Side-chain recognition between a minibinder and PurS

PurS is a small subunit of bacterial phosphoribosylformylglycinamidine synthase, an enzyme of purine biosynthesis. The site considered here is formed mostly by loops, and a 68-residue minibinder meets it with two helices.

Target sequence: MFLARVYVTLKPTVNDPQGLTIRGALHSLGFADVESVRAGKYLEVRLSAGDRPQAEEQLAEMCRKLLANPVIEDYRFELEEAAST

Starting binder sequence: SPNEPEGQARKRAAVAVLRSSHAADMRMLRELLREAEESGDVREAAEARRYIRENKANVREQIREARQ

One part of the target site comprises L10, T13, V14, N15 and P17, and the other runs from R64 to E73. The binder's first helix lays V17 and L18 against target L66, D25 and L29 against target I72, and M28, E31 and L32 against target P17. Its second helix contributes mostly polar side chains, from E44 to Q62.

Binding has not been measured, and all structures and effects described here come from structure prediction. Each variant is made from and compared with the reference, the best design so far, which is initially the starting binder.

The first substitution modeled is E44L, in the second helix, and it appears to impair binding. The glutamate hydrogen-bonds to target N15, whereas leucine only grazes that residue, and binder Y51 also loses its contact with target V71. The missing hydrogen bond is a likely cause, since a leucine side chain cannot form one.

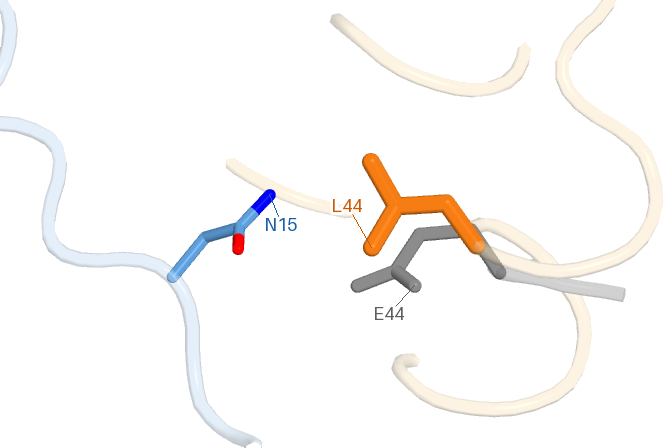
E44L beside target N15, with the old side chain in gray, the new one in orange and the target residue in blue. These views use one predicted model apiece and draw its polar contacts as dashes; only those that persist from model to model count as bonds in the text.

With E44I in place, predicted binding falls. Isoleucine likewise trades the bond to target N15 for a marginal contact. Elsewhere, binder D25 settles against target N69, while binder M28 leaves target L10. That both aliphatic shapes fare worse suggests that polarity matters at position 44 in this design.

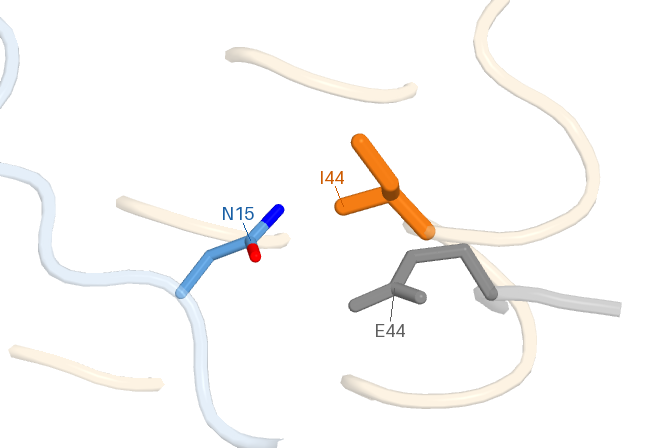
E44I beside target N15.

In silico, the affinity of the D25L variant declines sharply relative to the reference. In the first helix, D25 hydrogen-bonds to target N69 and rests against I72, although it lies near the like charge of target E73. Leucine removes both the charge and the hydrogen-bonding group, and the bond may matter more than any relief from repulsion. No reliable bound arrangement emerges to confirm this.

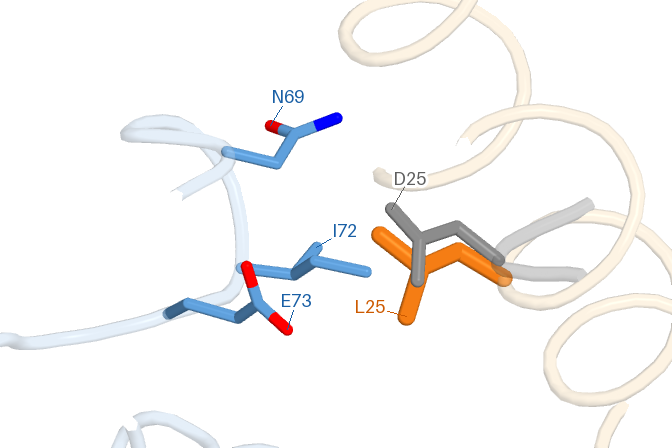
D25L with target N69, I72 and E73.

The L29F variant is predicted to bind the target far worse. L29, a helical turn beyond D25, makes a nonpolar contact with target I72. Phenylalanine preserves the hydrophobicity, but its ring may be too bulky for the space. The variant cannot be placed on the target with confidence, so its contacts are unknown.

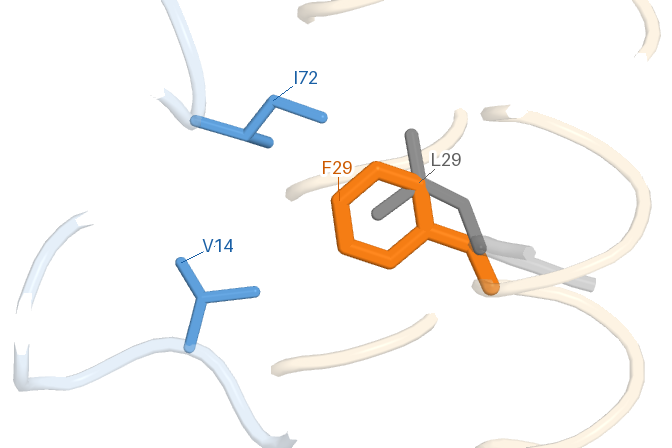
L29F with target V14 and I72.

Of the reference and the L29D variant, the better predicted binder is the reference, by a wide margin. Here too the bound arrangement is uncertain. Aspartate would replace the leucine next to target I72 with a short, charged group, which is generally costly to withdraw from water against a hydrocarbon surface.

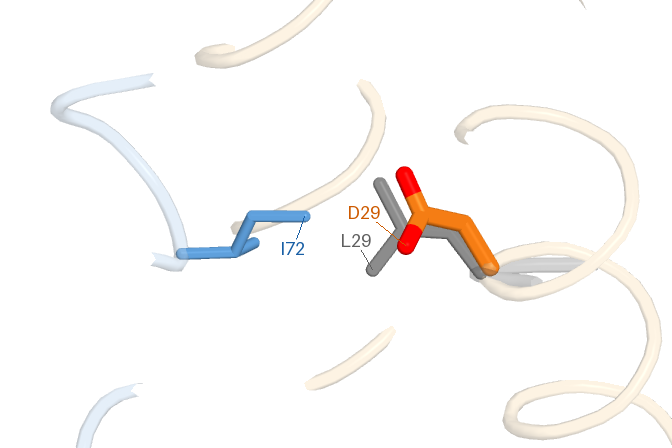
L29D, laid onto the earlier design's pose, with target I72.

When D25F is modeled, it appears to weaken binding. The ring cannot reproduce the aspartate's hydrogen bond to target N69, and no dependable geometry shows what it does instead. Together with D25L, this suggests that nonpolar surface is a poor exchange for that bond.

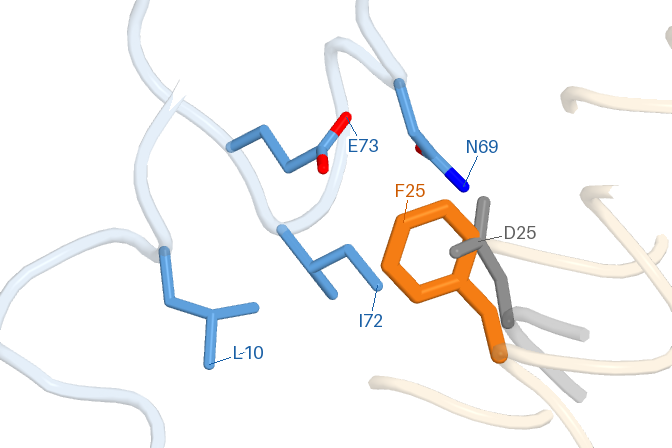
D25F with target L10, N69, I72 and E73.

With Y51L in place, predicted binding rises. The tyrosine, in the second helix, hydrogen-bonds to target T13 and lies against V14, V71 and I72, while leucine only brushes V14 and V71. These diminished contacts do not explain the gain, though a smaller side chain might let the helix sit more comfortably against the loops. Y51L is carried forward in the new reference.

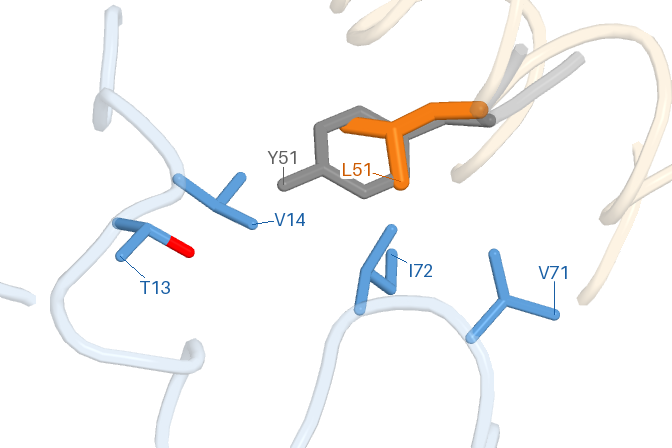
Y51L with target T13, V14, V71 and I72.

The computed affinity of the E65A variant is on par with that of the reference. Near the end of the second helix, E65 has only a glancing contact with target K65 in this design, and alanine has no persistent contact. Little seems to be at stake in the exchange, and the reference keeps its glutamate.

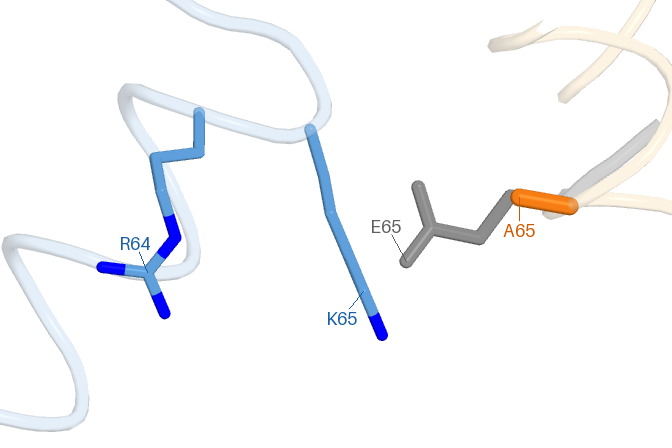
Binder E65A with target R64 and K65.

The L32H variant is expected to bind the target worse. In the first helix, L32 lies against target N15 and P17. Histidine stays against N15 and adds a hydrogen bond to it, but loses P17. The new bond apparently fails to repay the loss of nonpolar contact with the proline ring.

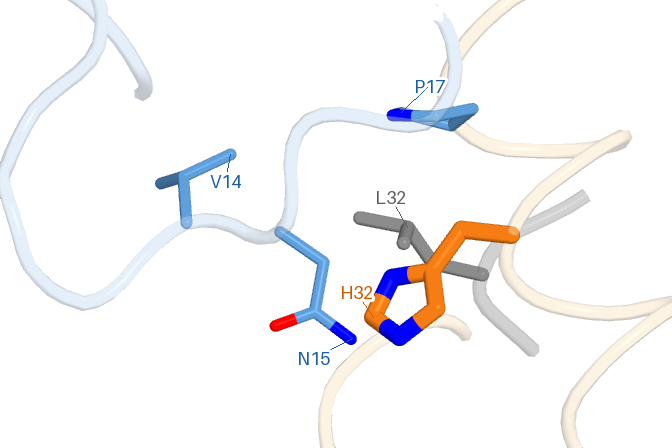
L32H with target V14, N15 and P17.

Between the reference and the E47K variant, the prediction favors the variant. E47, in the second helix, has no lasting contact with the target, whereas lysine hydrogen-bonds to the backbone of target T13. Its long side chain ends in a donor suited to a backbone carbonyl, which plausibly accounts for the gain. E47K joins Y51L in the reference.

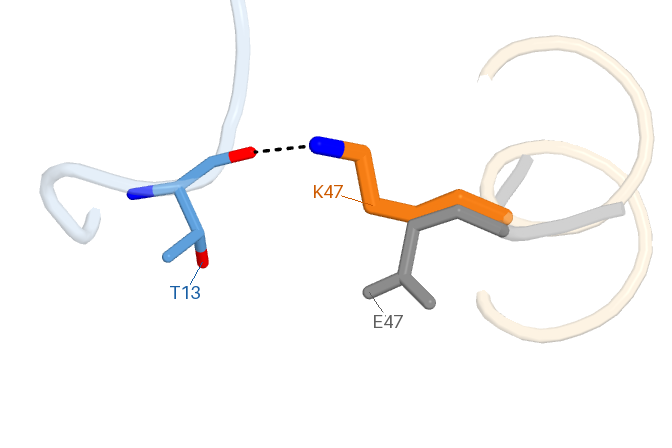
E47K beside target T13.

The substitution modeled in this case is D25E, and it appears to impair binding severely. Glutamate retains the hydrogen bond to target N69, the contact with I72 and the proximity to E73. It also presses against N69, to which binder N58 gains a hydrogen bond. These contacts offer no clear reason for so large a loss, although the extra methylene may be hard to accommodate.

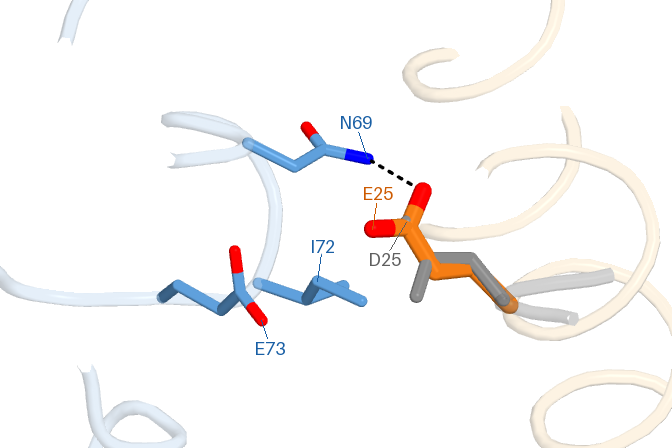
D25E with target N69, I72 and E73.

With L32W in place, modeled binding falls. Tryptophan contacts target V14 and N15 where leucine contacts N15 and P17, and binder M28 loses its hold on target L10. Histidine and tryptophan thus both forfeit P17, which points to the proline contact as an important part of what L32 provides.

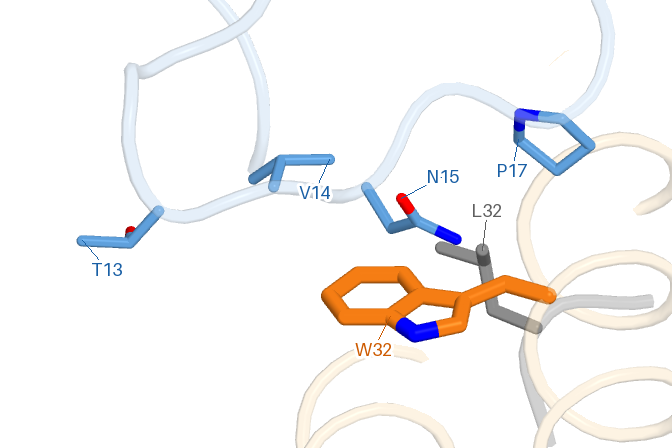
L32W with target T13, V14, N15 and P17.

In silico, the Q62F variant has lower affinity than the reference. From the second helix, Q62 hydrogen-bonds to the backbone of target R64 and K65. Phenylalanine instead lies against target K65 and P70. The exposed backbone here seems better served by an amide than by a ring that cannot satisfy its polar groups.

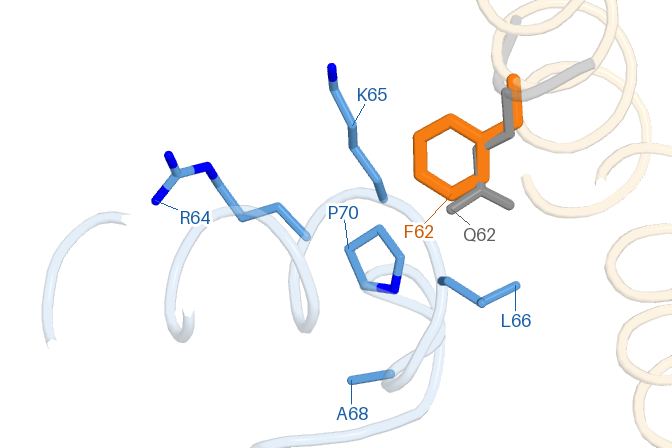
Q62F with target R64, K65, L66, A68 and P70.

The E65D variant is predicted to bind about as well as the reference, and is not retained. In the current reference, binder E65 forms salt bridges with target R64 and K65, while the shorter aspartate maintains no contact. The bridges evidently add little, as is common for ion pairs that compete with water.

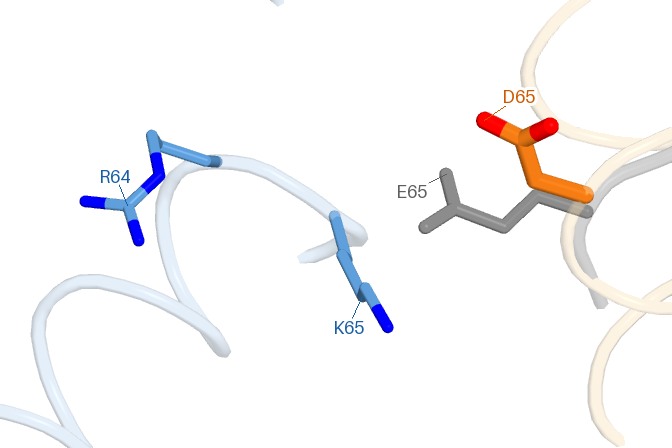
Binder E65D with target R64 and K65.

Of the reference and the L29Y variant, the reference is by far the better predicted binder. Leucine's contact with target I72 gives way to an arrangement too uncertain to interpret. Since both aromatic rings and aspartate are heavily penalized, position 29 probably needs moderate size as well as nonpolar character.

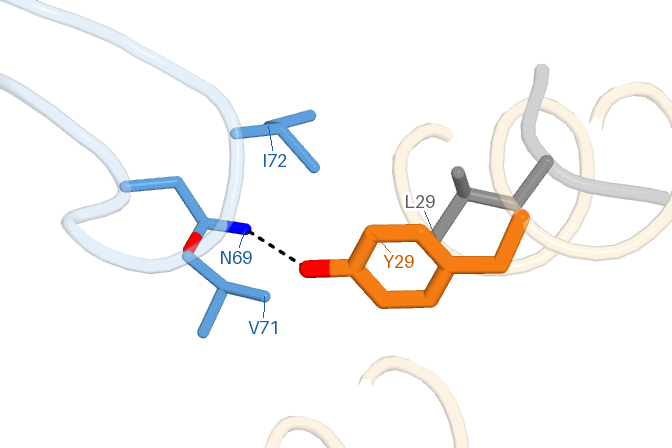
L29Y with target N69, V71 and I72.

Modeling N55T suggests that it enhances binding. Threonine preserves the hydrogen bond from this second-helix position to target N69. Nearby, binder L51 comes to rest against target I72, while binder N58 loses contact with target V71. The compact threonine may allow a better local fit while still satisfying N69. The variant becomes the reference.

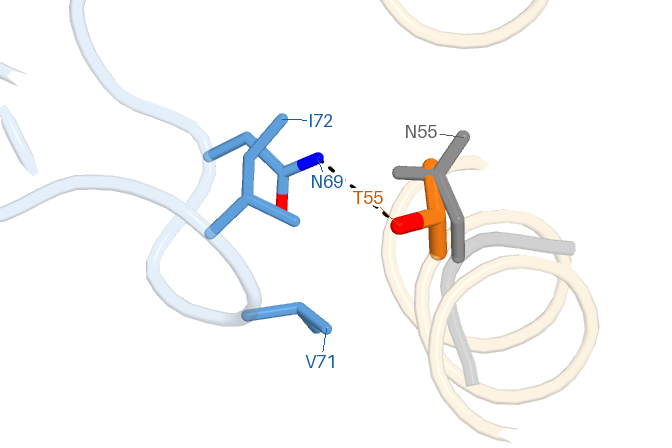
N55T with target N69, V71 and I72.

With L18F in place, predicted binding falls steeply. In the first helix, L18 contacts target L66, and phenylalanine extends that contact to target K65. Meanwhile, target R64 loses both its backbone hydrogen bond with binder Q62 and its salt bridge with binder E65. The larger ring may disturb the seating of this end of the interface, and given E65D, the salt bridge alone is unlikely to explain the loss.

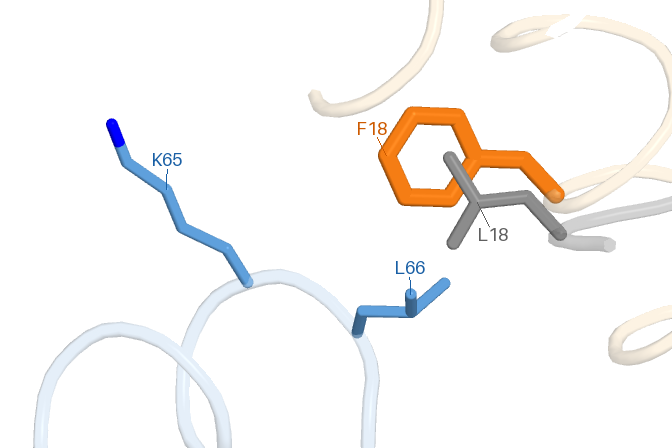
L18F with target K65 and L66.

The best design overall carries E47K, Y51L and N55T. It is predicted to bind far better than the starting binder, and its interface is modeled with confidence.

Final binder sequence: SPNEPEGQARKRAAVAVLRSSHAADMRMLRELLREAEESGDVREAAKARRLIRETKANVREQIREARQ

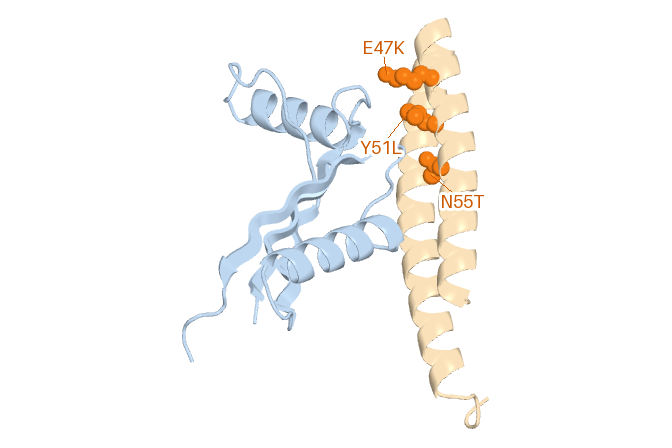
The final complex, with the target in pale blue, the binder in pale orange and the side chains that differ from the start as orange spheres.

Against PurS, the predictions favor a first helix with leucine at positions 18, 29 and 32, meeting target L66, I72 and P17 respectively. Aromatic replacements are disfavored at each, as is aspartate at 29. At position 25 they favor aspartate, hydrogen-bonded to target N69, over both nonpolar residues and the longer glutamate. Binder V17, M28, E31, E54 and N58 also line the interface, but no variant tests them.

On the second helix, the predictions favor lysine at 47 to reach the backbone of target T13, leucine rather than tyrosine at 51 beside target I72, threonine at 55 to bond with target N69, and glutamine at 62, which in the final design engages the backbone of target R64 and A68. Glutamate at 44 is preferred to aliphatic residues in the starting binder, although it is not among the final contacts, and position 65 tolerates both substitutions tried. The main things to avoid are added bulk at the first helix's leucines and nonpolar replacements for the groups that bond to target N69 or the backbone around target R64.